Mutating a minibinder against a YbjN domain-containing protein

The target is a YbjN domain-containing protein from Micrococcaceae.

Target sequence: MAYETDGNLNDAALKAHLHRAFDDQIPNFGSYNLVYATGNAGGSGCFIVGFRRQPLELVIAPVNPATLTPRDAAVSINLTNLSHLAEVRDGGFEVGTSTGRVFRFEVATHPSIEVPPSVSPDGGTRTLLEQEIDAEDFVGFMDEFMTRVDELASASSA

Starting binder sequence: MEKLLYESDLFRIVQIGDDLWAITKKGVVEYERFDNKDWVRLSLDVIDEDGKEREVEILIRVFKSQ

Predicted structure:
Amino acid sequence: MAYETDGNLNDAALKAHLHRAFDDQIPNFGSYNLVYATGNAGGSGCFIVGFRRQPLELVIAPVNPATLTPRDAAVSINLTNLSHLAEVRDGGFEVGTSTGRVFRFEVATHPSIEVPPSVSPDGGTRTLLEQEIDAEDFVGFMDEFMTRVDELASASSA
Amino acid sequence: MEKLLYESDLFRIVQIGDDLWAITKKGVVEYERFDNKDWVRLSLDVIDEDGKEREVEILIRVFKSQ
């Protein structure tokens, strides 16, 4: 009983906080869709990942996992600075930039996340963030990213 | 002559001229010839740390052969 009620309140508050943390770093007009991401094999950390199709862009915003606030400057990635993009089925993603930066992360549909006191009266507990729709959208976006790069590579062969 | 494009615990990719070679823990060298492209998309079967086969798709920038 209580877990259902608490989960709904924490989920909405966490999403609002994550949107604010992203927007404070990346001036925009609601043009990005957001997912929460965690490091996977070989990678570490927590990220708010913003993505949009027009213009095609991926933004990696590192956050402190305990406070969900910016830990480092966000990195914008597009066709001009991408070096590689890898997708492991059921495993996650890796994105490299032309400057040698590499991000390794996964986007779970229900990631475990720590609720900081600033977000909820029950702060200091862990909960599951419900992001299944956004996580599926992100997978589709990354497939589209790969496809558009392939299309540009094919067009240049003429 | 030889250029390392990607390396992780699971596999690495090496470019030699217009050819890509992918080396996995299975010891299998996978070969992909490309012509007049800036990007190559590869699909690989790799072995993870638990010994399980995983599929990886990677899109990677290549260098023009000289």

Every structure and binding outcome here is a computed prediction, not a measurement.

Step 1. Is the binder mutation R41L harmful or helpful to the complex? Prediction: Helpful. On the binder's fifth strand, R41 rests against target M146. Leucine keeps that contact, adds packing against target D150 and makes a backbone hydrogen bond to it. A hydrophobic side chain probably suits the neighboring methionine better than a charged one. R41L is carried forward.

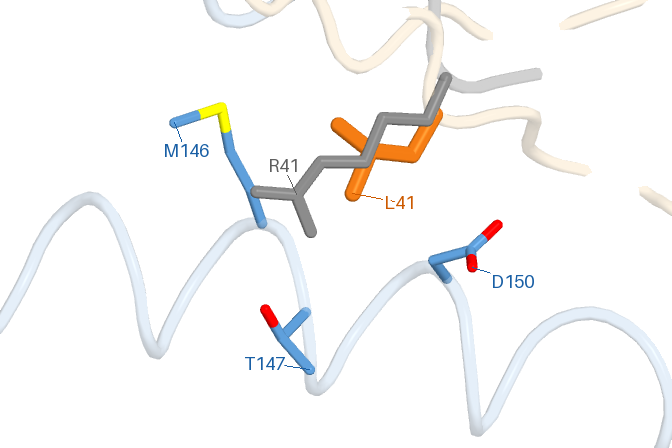
R41L beside target M146, T147 and D150, with the old side chain gray, the new one orange and target residues blue. Throughout, dashed lines are the polar contacts of just the one model drawn; the discussion ignores those that don't recur across predictions.

Step 2. If the best design so far acquires E57K, which way does binding move? Prediction: Upward, most likely. On the binder's sixth strand, E57 puts a negative charge near the target's acidic E87 and D143. Lysine keeps the backbone pairing with E87, forms a salt bridge with D143 and lies against target M146, plausibly turning repulsion into attraction. E57K is kept.

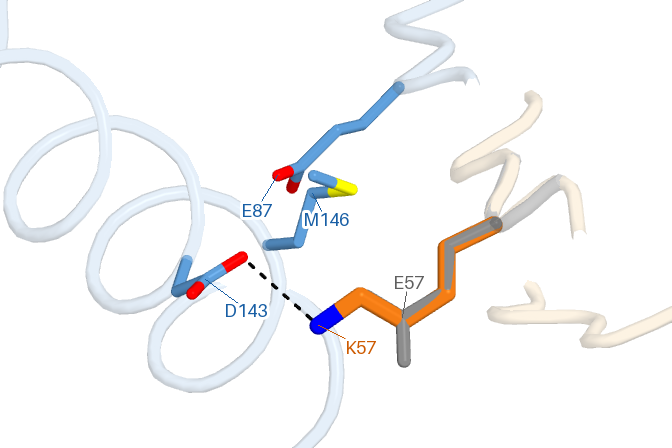
E57K with target E87, D143 and M146.

Step 3. Can the W39F variant out-bind the best design so far? Prediction: Yes, it can. The fifth-strand tryptophan touches target L79, L82, S83 and V149, while phenylalanine retains only L82 and V149. Binder L59 also trades packing against target L85 for F145. The smaller ring may let these hydrophobic surfaces settle together better. W39F is kept.

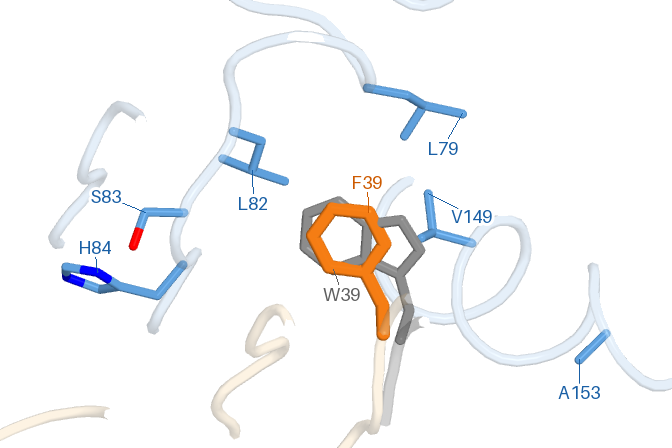
W39F among target L79, L82, S83 and V149.

Step 4. How does predicted affinity change with Y6F? Prediction: It falls sharply. On the binder's first strand, Y6 sits against target H84 and E94 and hydrogen-bonds to E94. Phenylalanine preserves the packing and reaches target A86, but lacks the hydroxyl for that bond, which likely explains the loss. Y6 stays.

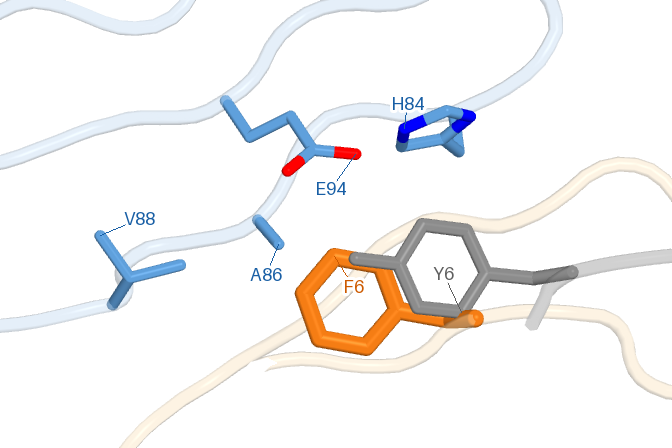
Y6F with target H84, A86 and E94.

Step 5. Does I58V harm or help the complex? Prediction: It does great harm. The sixth-strand isoleucine spans target H84 and A86, whereas the shorter valine reaches only A86. Binder L41 also loses its hydrogen bond to target D150, and binder L59 its contact with target F145, suggesting a wider loosening. I58 stays.

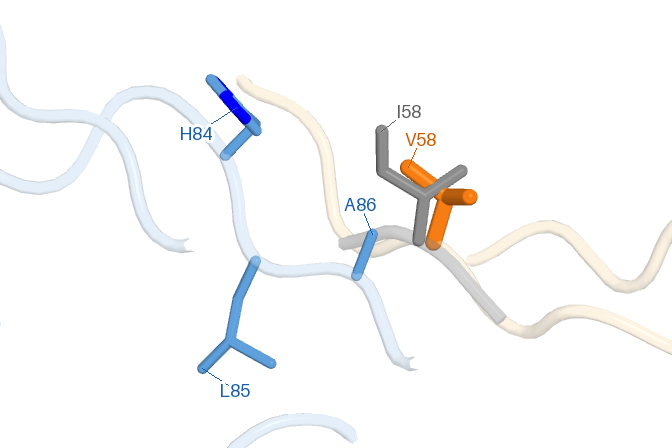
I58V beside target H84, L85 and A86.

Step 6. Which way would binding move if the best design so far gained I60M? Prediction: Downward, most likely. I60, on the same strand, leans on target H84, but methionine only grazes S83 and H84. A branched, less flexible side chain seems to fit better here. The mutation is dropped.

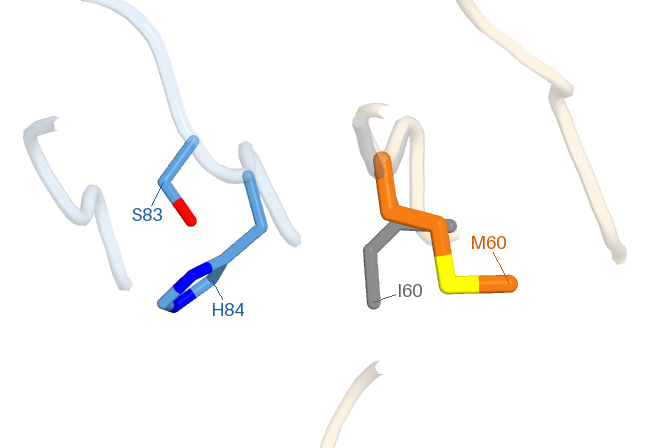
I60M next to target S83 and H84.

Step 7. Can the R54Q variant out-bind the best design so far? Prediction: No, it roughly ties. At this sixth-strand position, arginine and glutamine both lie against target V88, so the positive charge appears dispensable. With no clear gain, R54 stays.

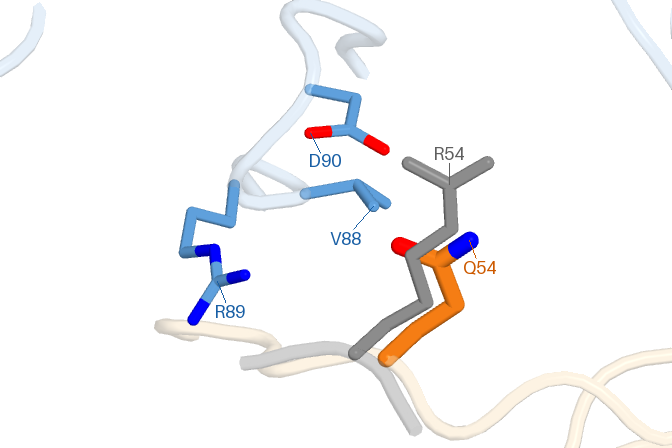
R54Q with target V88, R89 and D90.

Step 8. What does V56T do to predicted affinity? Prediction: It drops steeply. Sixth-strand V56 only brushes target E87 and V88. Threonine adds a hydrogen bond to the E87 backbone, but binder Y6 loses its bond to target E94, and binder I58 and L59 part from target H84 and F145, respectively. The new bond may pull the binder out of position. V56 stays.

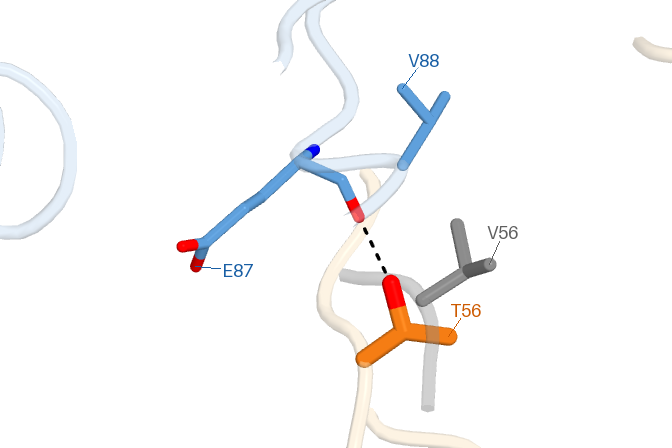
V56T beside target E87 and V88.

Step 9. Is K37A harmful or helpful to the complex? Prediction: Harmful. From a binder loop, K37 forms a salt bridge with target D150, hydrogen-bonds to its backbone and touches target A153. Alanine just skims target A153 and S157, so the loop probably loses its hold on that helix. K37 stays.

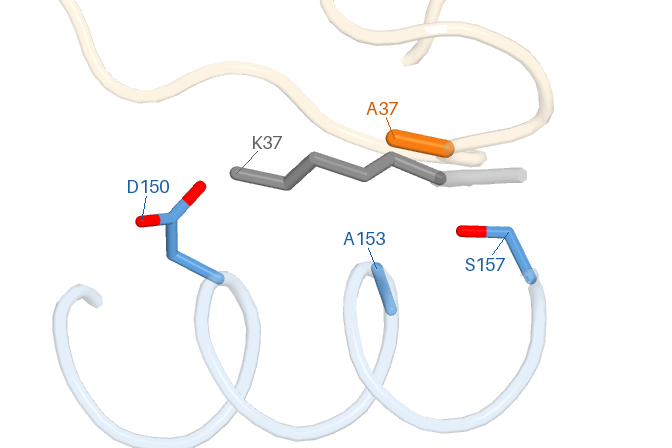
K37A with target D150, A153 and S157.

Step 10. If the best design so far takes on L59P, where does binding go? Prediction: Far downward, most likely. Sixth-strand L59 pairs its backbone with target L85 and nestles against target F145, M146, V149 and D150. The proline variant cannot be placed reliably on the target, so its contacts are unknown. Proline lacks an amide hydrogen and probably disrupts the strand pairing. The mutation is discarded.

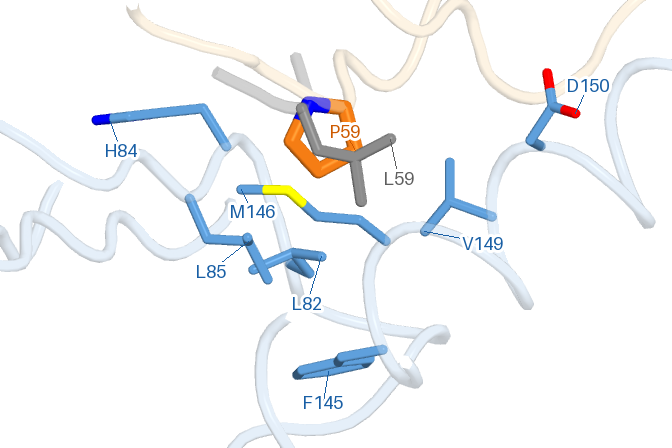
L59P with target L85, F145, M146, V149 and D150.

Step 11. Can the E55K variant bind more tightly than the best design so far? Prediction: No, they are about level. Sixth-strand E55 holds target R89 through backbone pairing, packing and a salt bridge, while lysine makes only glancing contact with target E87, V88 and R89. The contacts do not explain why this costs so little. E55 stays.

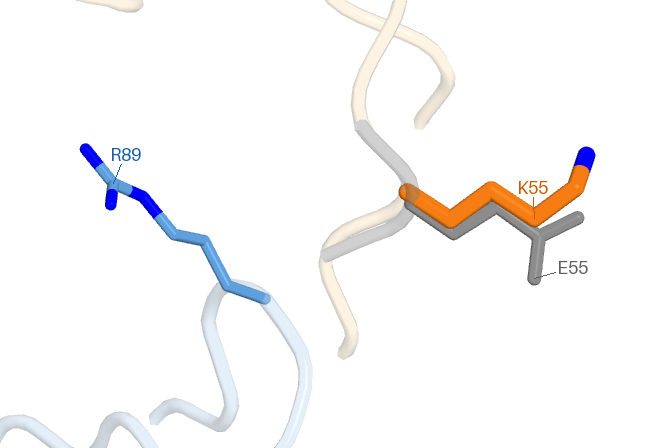
E55K next to target R89.

Step 12. How does predicted affinity respond to L59F? Prediction: It falls. Phenylalanine keeps the backbone bond to target L85 and the packing with F145 and M146, but exchanges target V149 and D150 for L82. Binder F39 also loses V149, and binder L41 loses D150. The bulky ring may crowd its neighbors away from the helix. L59 stays.

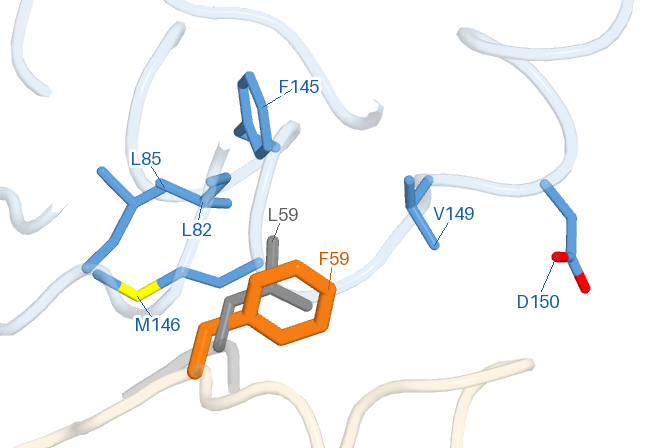
L59F among target L82, L85, F145, M146 and V149.

Step 13. Does L59M help or harm the complex? Prediction: It harms it badly. Methionine retains leucine's contacts except for target F145. Binder L41 also loses its hydrogen bond to target D150, and binder I60 comes away from target H84. Together with step 12, this suggests that leucine's shape matters beyond its hydrophobicity. The mutation is dropped.

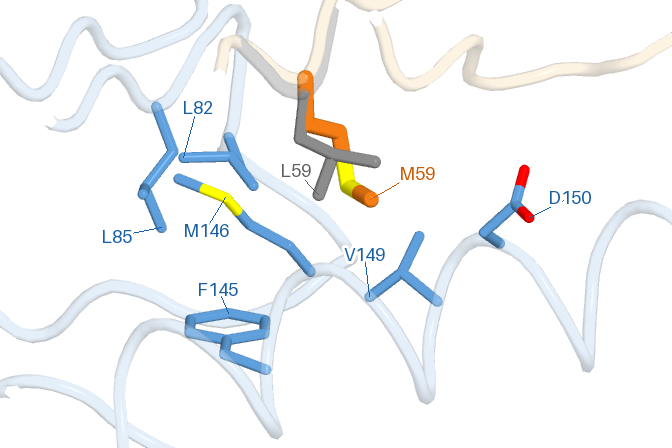
L59M with target L85, F145, M146, V149 and D150.

Step 14. With R61A in the best design so far, which way would binding move? Prediction: Sharply downward, most likely. Sixth-strand R61 hydrogen-bonds to the backbone of target loop residues L79 and L82. Alanine keeps the backbone pairing and packing with target S83 but cannot make those side-chain bonds, which probably anchor this end of the strand. R61 stays.

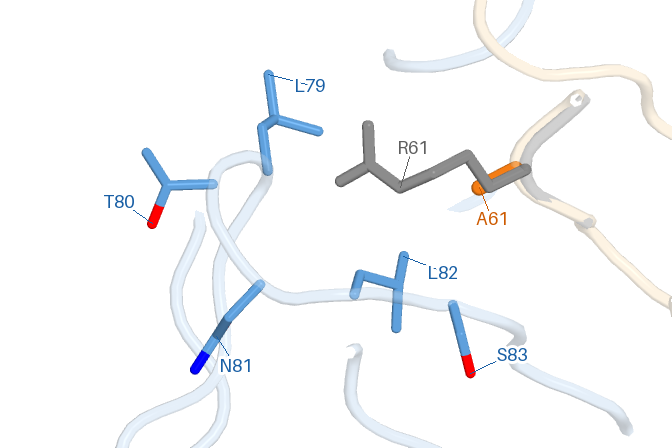
R61A beside target residues L79 through S83.

Step 15. Can the L41A variant out-bind the best design so far? Prediction: No, it falls short. Leucine covers target M146 and D150, whereas alanine hardly reaches D150 and misses M146. Being nonpolar is apparently not enough here without some bulk. L41 stays.

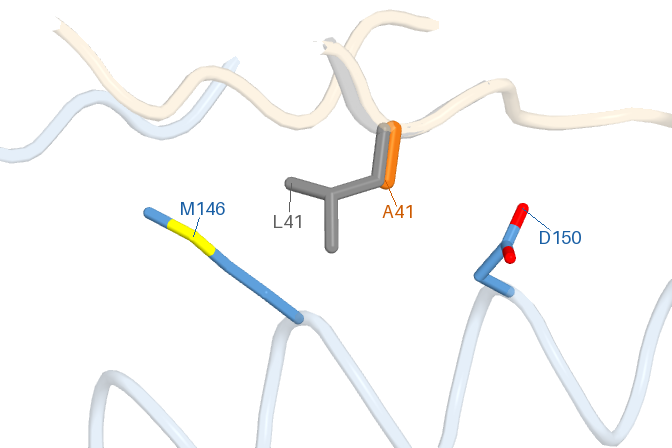
L41A with target M146 and D150.

Step 16. What change in predicted affinity follows D38S? Prediction: A large fall. Binder loop residue D38 has no lasting contact with the target, and serine merely grazes target A153. Binder N36 and K37 gain hydrogen bonds to target S157 and S154, while binder L59 and I60 lose target F145 and H84. The mutated residue's own contacts do not explain the result, though aspartate may help shape the loop. D38 stays.

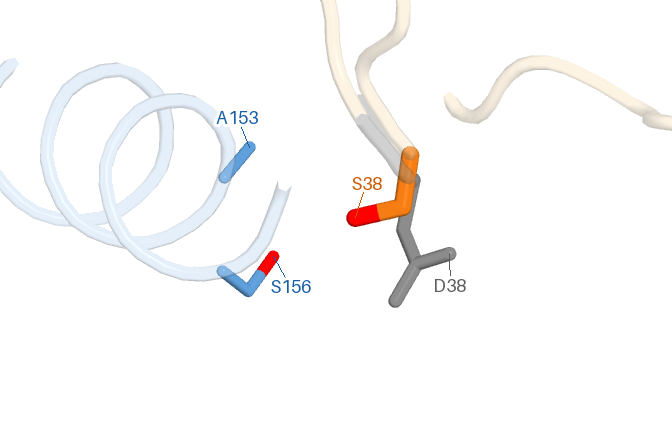
D38S near target A153 and S156.

Step 17. Is R54H harmful or helpful to the complex? Prediction: Harmful. Histidine touches target V88 just as arginine does, but target D150 loses its salt bridge with binder K37 and its contacts with binder L41. Since glutamine is tolerated, the ring's shape is a likelier cause than the missing charge. R54 stays.

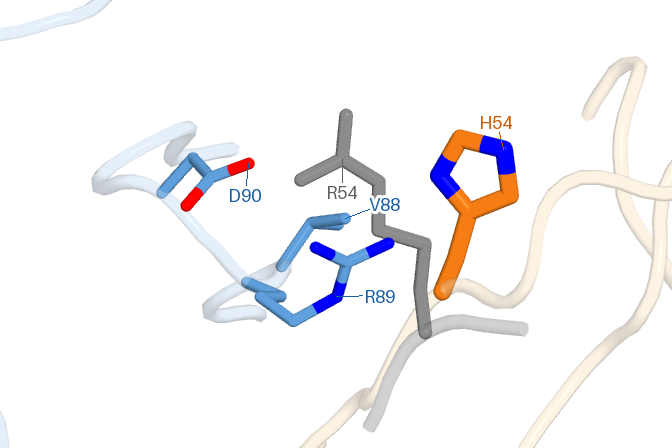
R54H beside target V88, R89 and D90.

Step 18. If the best design so far acquires L41F, which way does binding move? Prediction: Probably nowhere; it stays about flat. Phenylalanine keeps target M146 and touches T147 instead of D150, while binder F39 shifts from target V149 to L79. Either sizable hydrophobic side chain seems able to cover M146. L41 stays.

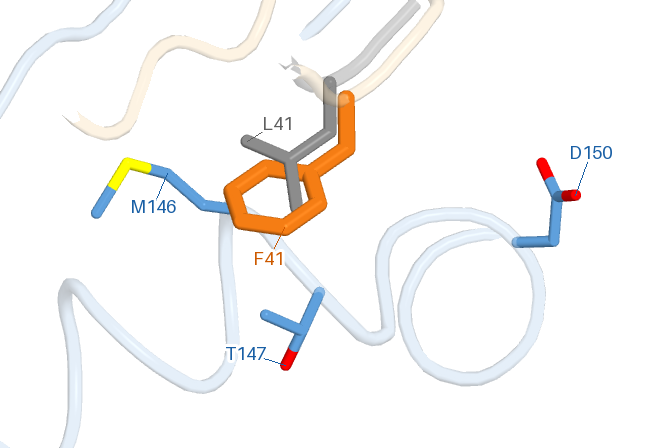
L41F with target M146, T147 and D150.

The best design overall carries R41L, E57K and W39F. It is predicted to bind far better than the starting design, and its interface is modelled with confidence.

Final binder sequence: MEKLLYESDLFRIVQIGDDLWAITKKGVVEYERFDNKDFVLLSLDVIDEDGKEREVKILIRVFKSQ

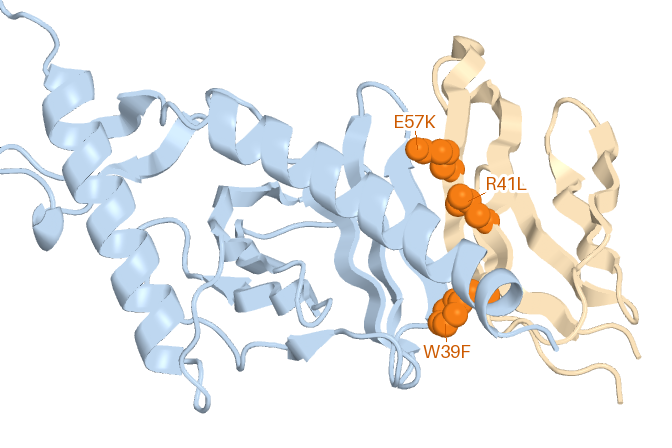
The final complex, with the target pale blue, the binder pale orange and the side chains changed by W39F, R41L and E57K as orange spheres.

For this target, the predictions favor a binder strand whose positions 55, 57, 59 and 61 pair backbone to backbone with target R89, E87, L85 and S83. Against the target helix bearing F145, M146 and V149, they favor leucine at binder position 59, phenylalanine over tryptophan at 39, and leucine or phenylalanine at 41. Isoleucines at binder positions 58 and 60 suit the surface around target H84.

Around this core, the favored polar pairings are binder Y6 with target E94, binder K37 with target D150, binder K57 with target D143, and binder R61 with the target's loop backbone. There is some freedom at binder position 54, which tolerates glutamine, and at 55, which tolerates lysine.

In the binder, the predictions argue against proline, methionine or phenylalanine at 59, methionine at 60, a negative charge at 57, arginine at 41 and histidine at 54. They also disfavor removing the hydroxyl at 6 or shortening the side chains at 37, 41, 58 and 61. Even D38 and V56, which hardly meet the target, are best retained, since modest mutations at either carry a large predicted cost.